# Side-chain recognition between a minibinder and glycine cleavage system H protein

The starting design was an 83-residue minibinder that rested its second and third helices against a bacterial glycine cleavage system H protein. Structures and outcomes alike were computed: a prediction, not an assay, decided each ranking.

Target sequence: MHSEENCRFAKTHEWAHMEGDIATVGISNHAQEEISDIVFVDLPKVGQQVTAGQNCCVIESVKSASEIYAPVSGEVVEVNTALANDPALVNREPHGNGWLFKIKMSAPAEYENLMDLSAYKATLGK

Starting binder sequence: SNPPYISERERERILRILRELRGMKHEDLRRVAKKMIRMVREVGDRGVLRDVFRNAREAFEKMEDEKARRNVVRKLEEILRIL

Computed backbone of the complex, before any changes:
Amino acid sequence: MHSEENCRFAKTHEWAHMEGDIATVGISNHAQEEISDIVFVDLPKVGQQVTAGQNCCVIESVKSASEIYAPVSGEVVEVNTALANDPALVNREPHGNGWLFKIKMSAPAEYENLMDLSAYKATLGK
Amino acid sequence: SNPPYISERERERILRILRELRGMKHEDLRRVAKKMIRMVREVGDRGVLRDVFRNAREAFEKMEDEKARRNVVRKLEEILRIL
Repeated sequence: MHSEENCRFAKTHEWAHMEGDIATVGISNHAQEEISDIVFVDLPKVGQQVTAGQNCCVIESVKSASEIYAPVSGEVVEVNTALANDPALVNREPHGNGWLFKIKMSAPAEYENLMDLSAYKATLGK
Repeated sequence: SNPPYISERERERILRILRELRGMKHEDLRRVAKKMIRMVREVGDRGVLRDVFRNAREAFEKMEDEKARRNVVRKLEEILRIL
């Protein structure tokens, strides 16, 4: 069960939560605040291979189009189909039901290189 | 109530409204309109489309630019009346 406190974070504001060899991916609460009201989420396709740092998802808002980068390498094994009808889930529950996709990790060590919550908050500089 | 899938006439009416939105001099509206056009060409399920456009209307009601907000909200409401 993912929550803000048990996630790791990329510098580009994606979070990842590992269960076994599967990482669930979303955007942080800070990111959803900056993006504003989301209209569409262009999710990757199940079966897609991604490399850490690869643009694999786009969030469209009333304010901007935001590129979402894979925090770890692997295969996309699940996408959050609820976002097709209710993309605002990302705004309401960025660490909960607003997750984006799941990656079966090919290089689990990449997860350990991500920031914990404390380190991530230090980068926000507010 | 309405059939579960939109007709080709309904699809063309919705696309016409979205092309008007795409023609506006507003970067964000043009970008979103392009995505909506692509979706409407591929999706026929009325319920799915209704949910998407309802969410879009709610999101754009919070737009800061008042003139653009009124224009996009009015067009989204026109689409919702078709659905």

On binder helix 2, Val32, Lys35, Met36 and Met39 gathered around Phe40, an aromatic residue on a target strand. Binder Arg31 formed a salt bridge with target Glu60, while Lys35 paired with both Glu60 and Asp42. On helix 3, Val52 also met target Phe40, Asp51 and Asn55 supplied hydrogen bonds, Phe60 lay against target Val39 and Val62, and Lys62 paired with target Asp37.

Each trial altered the best design so far, called the incumbent.

## Trial 1

Predicted affinity for the target decreased after binder Asp51 was changed to Leu and Lys62 to Gly. Leucine could not reproduce the hydrogen bond from Asp51 to target Asn85, nor glycine the salt bridge from Lys62 to target Asp37. Glycine may also have loosened helix 3. The variant could not be placed reliably, and neither change could be blamed alone.

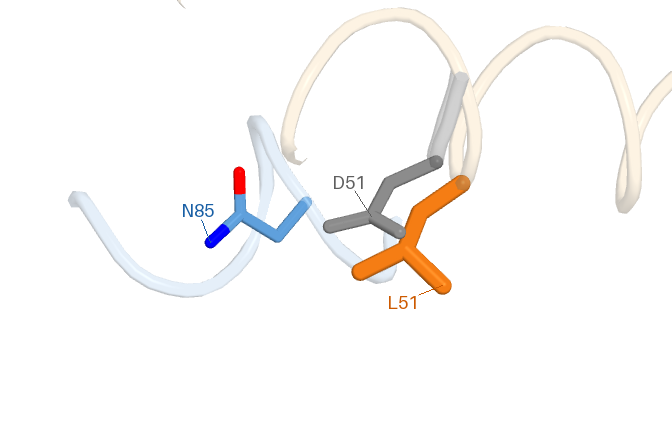
Binder Asp51 to Leu near target Asn85, with the old side chain gray, the new one orange and the target's residues blue. The close-ups each come from a single predicted structure, whose polar contacts are dashed; only those that persist from model to model count as bonds in the text.

## Trial 2

All told, the Ala59 to Lys variant was predicted to bind more weakly. The alanine, on helix 3, had only grazed target Asp37, Val39 and Val62. A long, charged side chain may have been awkward beside the valines despite the nearby acid, although no dependable pose showed this.

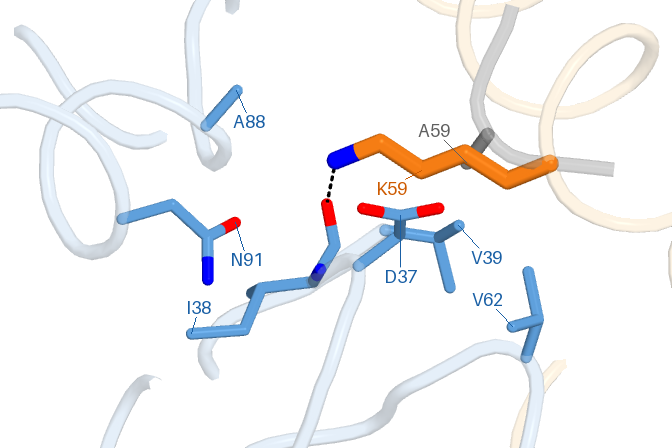
Binder Ala59 to Lys, with target residues including Asp37, Val39 and Val62.

## Trial 3

Arg31 to Ala, when placed in the incumbent, shifted predicted binding unfavorably. The arginine had paired with target Glu60, hydrogen-bonded to the backbone of Ser64 and rested against Ala65. The variant's placement was uncertain, but a methyl group offers neither the charge nor the reach for those interactions.

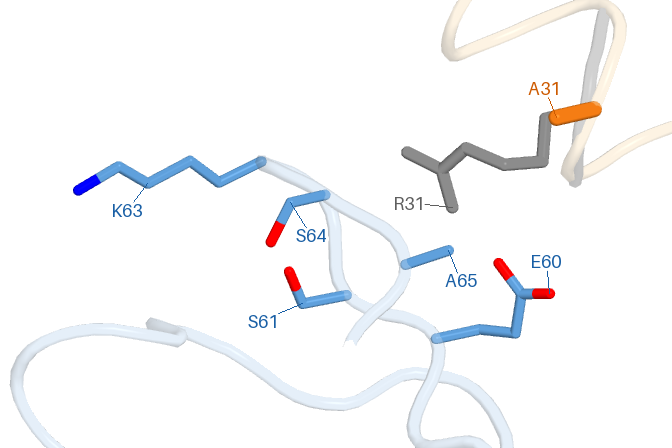
Binder Arg31 to Ala, overlaid on the earlier pose beside target Glu60, Ser64 and Ala65.

## Trial 4

When Phe60 to Trp was introduced into the incumbent, computed binding held roughly steady. The phenyl ring had covered target Val39 and Val62. Another aromatic ring might have served this nonpolar patch similarly, but the variant gave no trustworthy pose. Phenylalanine was retained.

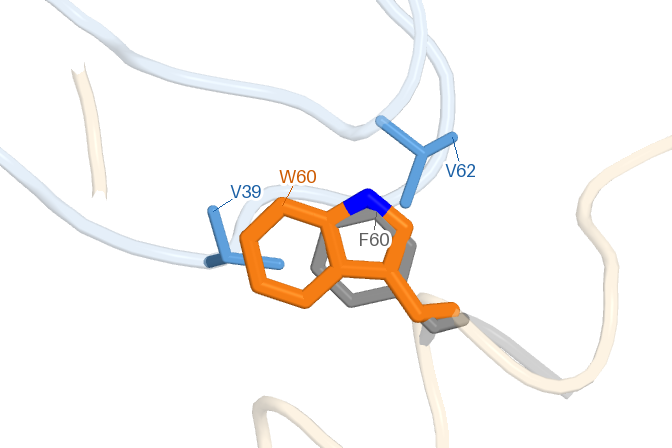
Binder Phe60 to Trp beside target Val39 and Val62.

## Trial 5

Relative to the incumbent, modelled affinity fell following the binder changes Ala59 to Phe and Lys62 to Asn. The first put a bulky ring where alanine had just brushed the target, and the second removed the charge that paired with target Asp37. Crowding or the lost salt bridge could have been responsible, and no reliable structure distinguished them.

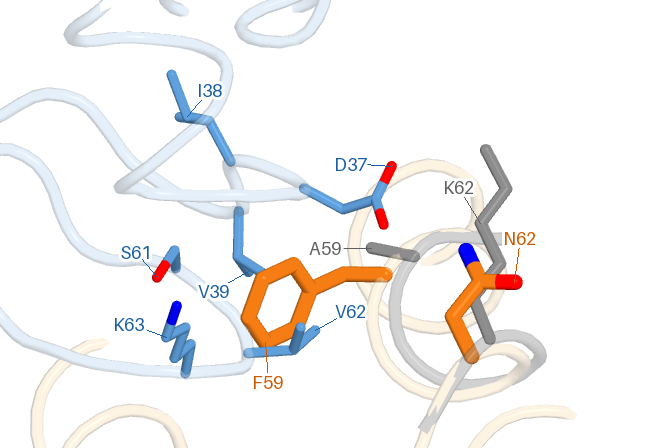
Binder Ala59 to Phe and Lys62 to Asn, overlaid on the earlier pose near target Asp37, Val39 and Val62.

## Trial 6

Overall, the variant carrying Val52 to Trp and Ala56 to Trp was expected to bind much as the incumbent did. Binder residue 52 left target Phe40 and hydrogen-bonded to Asn85 and the backbone of Ala84. Binder Trp56 lay against target Val39 and Phe40 and bonded to the backbone of Val39, a residue the alanine had scarcely reached.

Meanwhile, binder Asn55 exchanged its contacts with target Ile38 and Pro87 for a hydrogen bond to the backbone of Asn85. Gains and losses apparently balanced, and the changes were not kept.

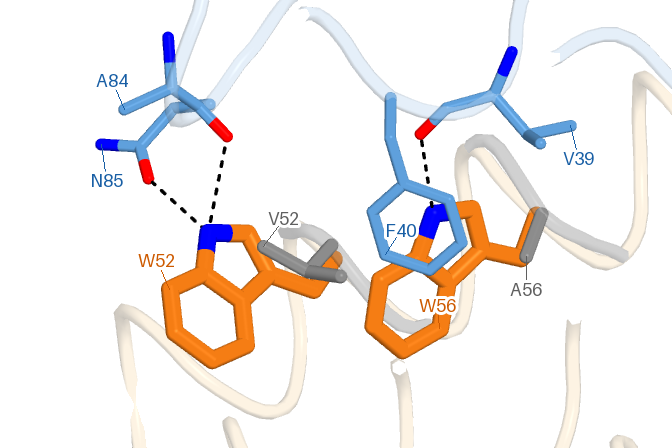
Binder Val52 to Trp and Ala56 to Trp among target Val39, Phe40, Ala84 and Asn85.

## Trial 7

Met39 to Leu and Phe60 to Thr, placed together in the incumbent, moved predicted binding in an unfavorable direction. The methionine had touched target Phe40, and the phenylalanine target Val39 and Val62. Small, polar threonine was probably a poor substitute for the ring, but the pose was unresolved and the leucine may have contributed.

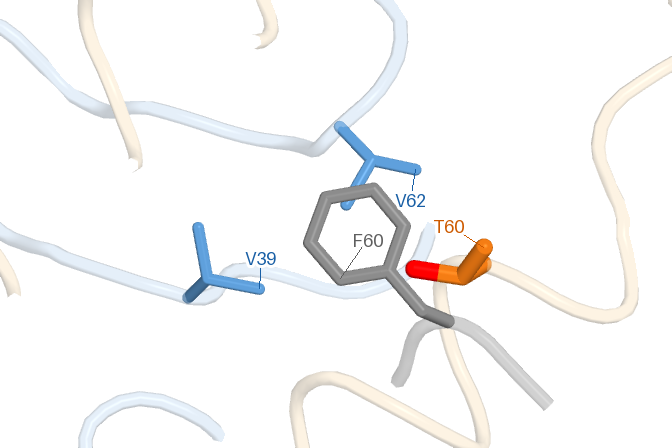
Binder Phe60 to Thr beside target Val39 and Val62.

## Trial 8

When Asp28 to Val and Val48 to Phe were introduced into the incumbent, predicted binding improved greatly. Both original residues had made only glancing contact. On helix 2, Val28 now settled against target loop residues Val62 and Lys63. On helix 3, Phe48 reached target Ala84 and Asn85, and Val52 also gained contact with Asn85.

Binder Arg31 fitted less closely against target Glu60 while keeping its salt bridge, and binder Asn55 lost its hydrogen bond to the backbone of target Ile38. The added nonpolar contact plausibly outweighed these losses, although neither change was tested alone. The variant became the incumbent.

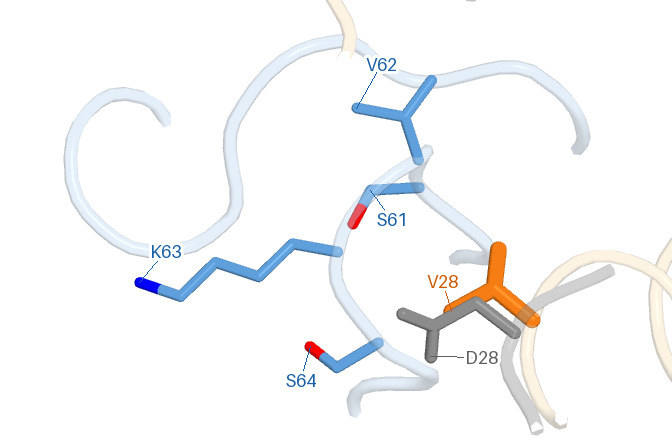
Binder Asp28 to Val beside target Ser61, Val62, Lys63 and Ser64.

## Trial 9

Computed affinity dropped below that of the new incumbent after binder Arg31 was changed to Asp. The salt bridge to target Glu60 and the contact with Ala65 disappeared, and a negative charge now sat close to Glu60, suggesting repulsion. Binder Val28 also lost contact with target Lys63.

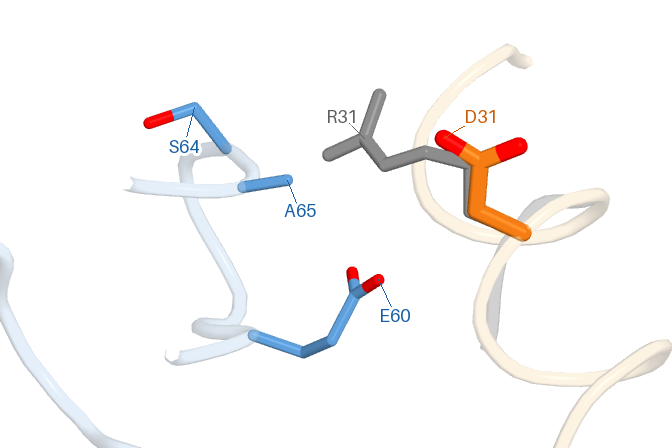
Binder Arg31 to Asp near target Glu60, Ser64 and Ala65.

## Trial 10

On balance, the Arg31 to Glu variant was predicted to bind more weakly. The glutamate hardly met target Glu60, with which arginine had paired, and binder Val28 again parted from target Lys63. Together with the alanine and aspartate results, this suggested that the position needed a long, positive side chain.

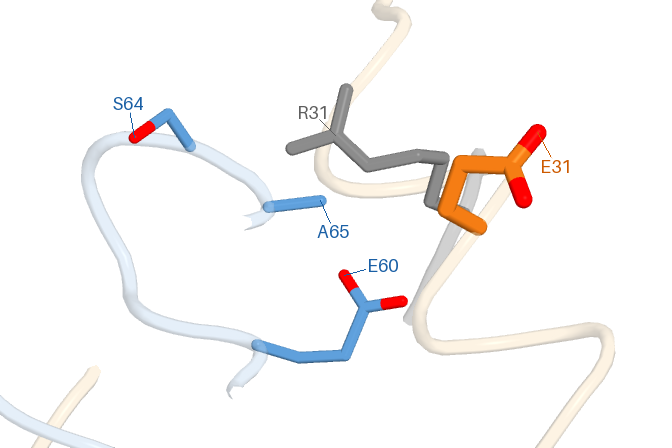
Binder Arg31 to Glu near target Glu60, Ser64 and Ala65.

## Trial 11

Phe60 to Leu, when placed in the incumbent, shifted modelled binding sharply for the worse. Leucine kept the contact with target Val39 but not with Val62, and binder Val28 lost target Lys63. Nonpolar character alone seemed insufficient without the size to span both valines.

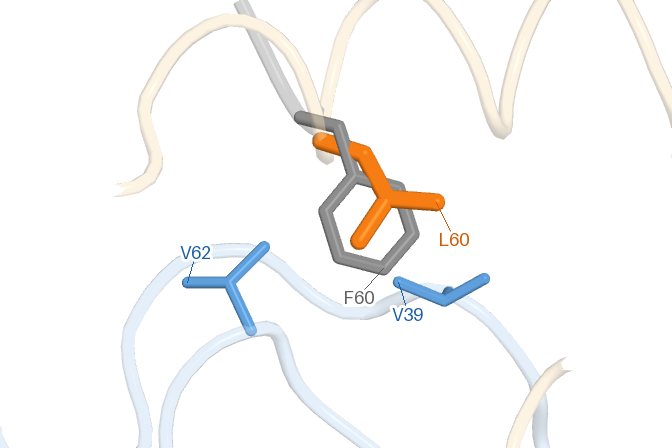
Binder Phe60 to Leu beside target Val39 and Val62.

## Trial 12

When Lys35 to Arg was introduced into the incumbent, computed binding improved. The lysine had been shared between target Asp42 and Glu60, whereas arginine paired only with Asp42 while still lying against Phe40. Binder Arg31 regained its close fit to target Glu60, and binder Val32 drew away from target Phe40.

The flat guanidinium group may have suited a site that offered a carboxylate beside an aromatic ring. Arg35 was carried forward.

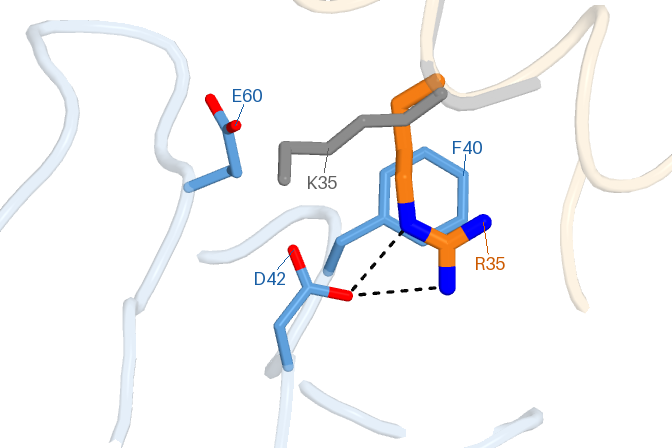
Binder Lys35 to Arg among target Phe40, Asp42 and Glu60.

## Trial 13

With the Arg35 incumbent as reference, predicted affinity decreased steeply when binder Phe60 was again changed to Leu. As before, leucine reached target Val39 but missed Val62. A new contact between binder Arg31 and target Ser64 evidently did not compensate.

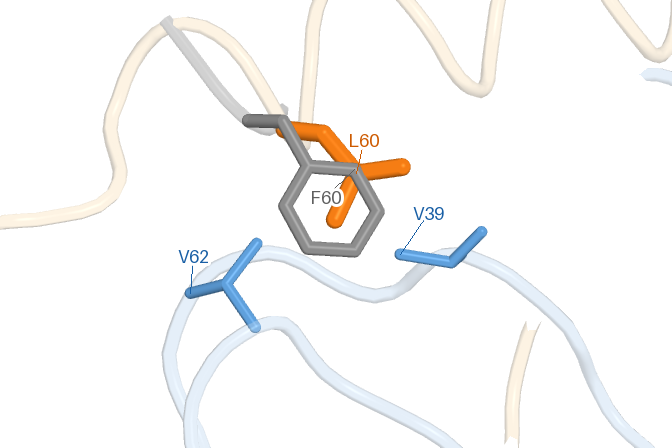
Binder Phe60 to Leu, with target Val39 and Val62.

## Trial 14

All told, the variant with Arg31 to Tyr and Val32 to Glu was expected to bind far more weakly. The arginine had rested on target Glu60 and Ala65, while the valine had skimmed target Val39, Phe40 and Glu60. Removing a positive charge and adding a negative one probably disfavored this acidic surface. No reliable pose emerged, and the two effects were not separated.

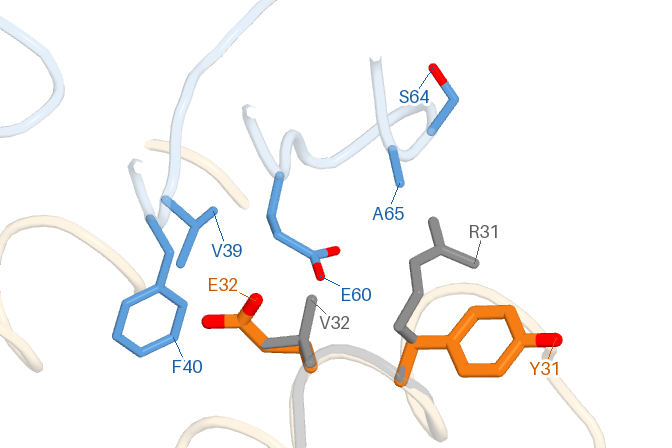
Binder Arg31 to Tyr and Val32 to Glu, overlaid on the earlier pose near target Val39, Phe40, Glu60 and Ala65.

## Trial 15

Placing Arg35 to Leu in the incumbent caused a large unfavorable shift in predicted binding. Leucine touched target Phe40 and Glu60 but could not replace the salt bridge to Asp42. Binder Met36, Met39 and Val52 all lost contact with target Phe40, although binder Asn55 gained a hydrogen bond to the backbone of target Asn85. The charge pair may therefore have helped seat the neighboring nonpolar cluster.

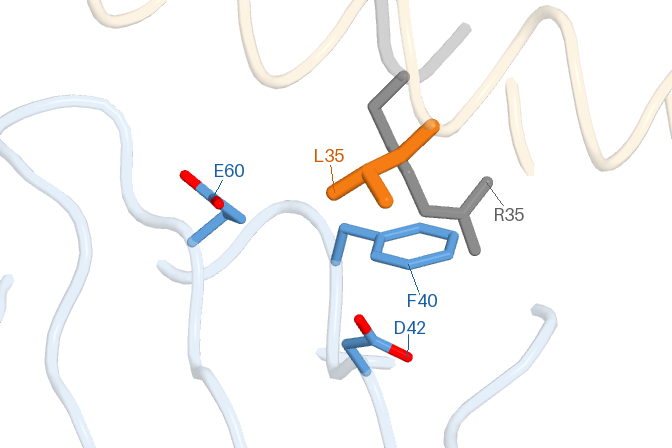
Binder Arg35 to Leu among target Phe40, Asp42 and Glu60.

## Trial 16

When Val28 to Ile was introduced into the incumbent, modelled binding stayed about level. The longer side chain kept the contact with target Val62 and added one with Lys63. That extra surface brought no evident benefit, and valine remained.

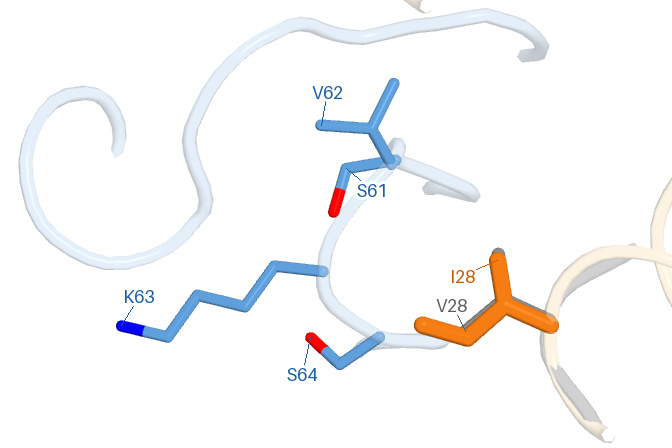
Binder Val28 to Ile beside target Ser61, Val62, Lys63 and Ser64.

## Trial 17

Predicted affinity rose above the incumbent's after binder Val28 was changed to Arg. Where valine had met only target Val62, arginine extended along Val62, Lys63 and Ser64, hydrogen-bonded to the backbones of Ser61 and Ser64, and formed a salt bridge with Glu60. Elsewhere, binder Val32 gained contact with target Val39, and binder Arg38 paired with target Asp42.

Arginine probably suited the loop because its aliphatic stem preserved the packing while its charged tip engaged polar groups. The change was kept.

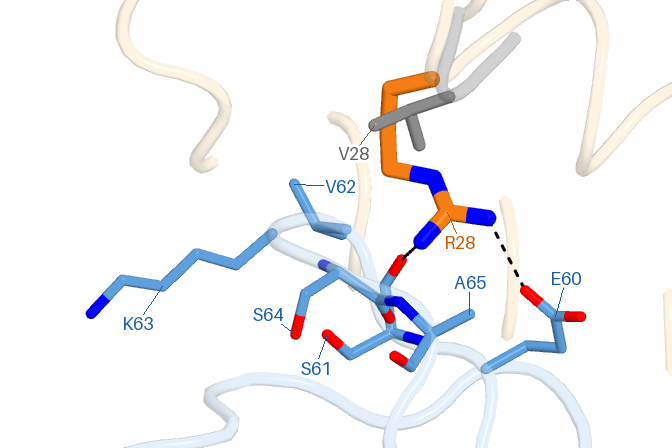
Binder Val28 to Arg along the target segment from Glu60 to Ala65.

## Trial 18

Taken as a whole, the Arg28 to Tyr variant was computed to bind far more weakly. Tyrosine bonded to the backbone of target Ser61 and lay against Ser61 and Val62, but the interactions with Glu60, Lys63 and Ser64 were gone. Binder Arg31 also came away from target Glu60 and Ala65, and binder Val32 from target Val39. The rigid, neutral ring appeared both to forfeit the charge pair and to unsettle its neighbors on helix 2.

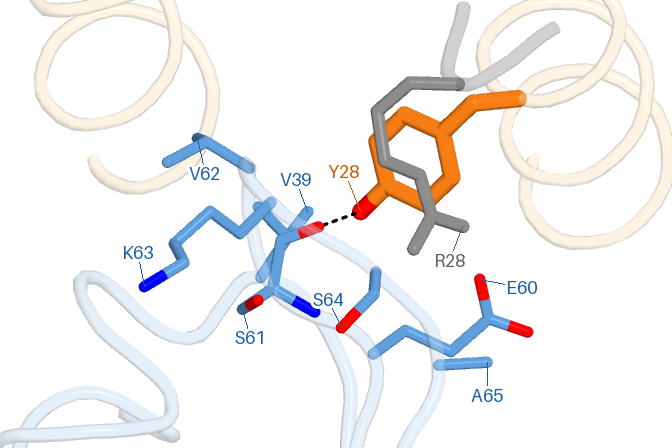
Binder Arg28 to Tyr, with target Val39 and the segment from Glu60 to Ala65.

## The final design and the target's preferences

The best design came from trial 17 and differed from the start by Asp28 to Arg, Lys35 to Arg and Val48 to Phe. It ranked far above the starting design in predicted binding, and its interface was modelled with confidence.

Final binder sequence: SNPPYISERERERILRILRELRGMKHERLRRVAKRMIRMVREVGDRGFLRDVFRNAREAFEKMEDEKARRNVVRKLEEILRIL

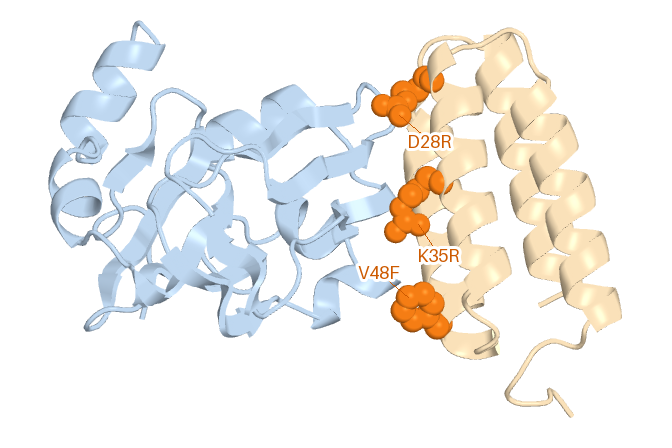
The whole final complex, with the target pale blue, the binder pale orange and the side chains that differ from the start as orange spheres.

On helix 2, the predictions favored long, positive side chains facing the target's acids: arginine at binder positions 28 and 31 for target Glu60 and the adjoining loop, and at 35 for target Asp42, supported by binder Arg38. Beside these charges, nonpolar binder Met36, Met39 and Val52 gathered around target Phe40.

On helix 3, they favored a large aromatic residue at position 60, where phenylalanine spanned target Val39 and Val62 and tryptophan ranked similarly. Binder Phe48 against target Ala84 and Asn85, Asp51 bonded to target Asn85, and Lys62 paired with target Asp37 also belonged to the preferred interface, although each was tested only alongside another change.

The predictions disfavored alanine or an acid at binder position 31, leucine at 35 or 60, tyrosine at 28 and lysine at 59. Added bulk alone, as with isoleucine at 28 or the paired tryptophans at 52 and 56, brought no computed advantage.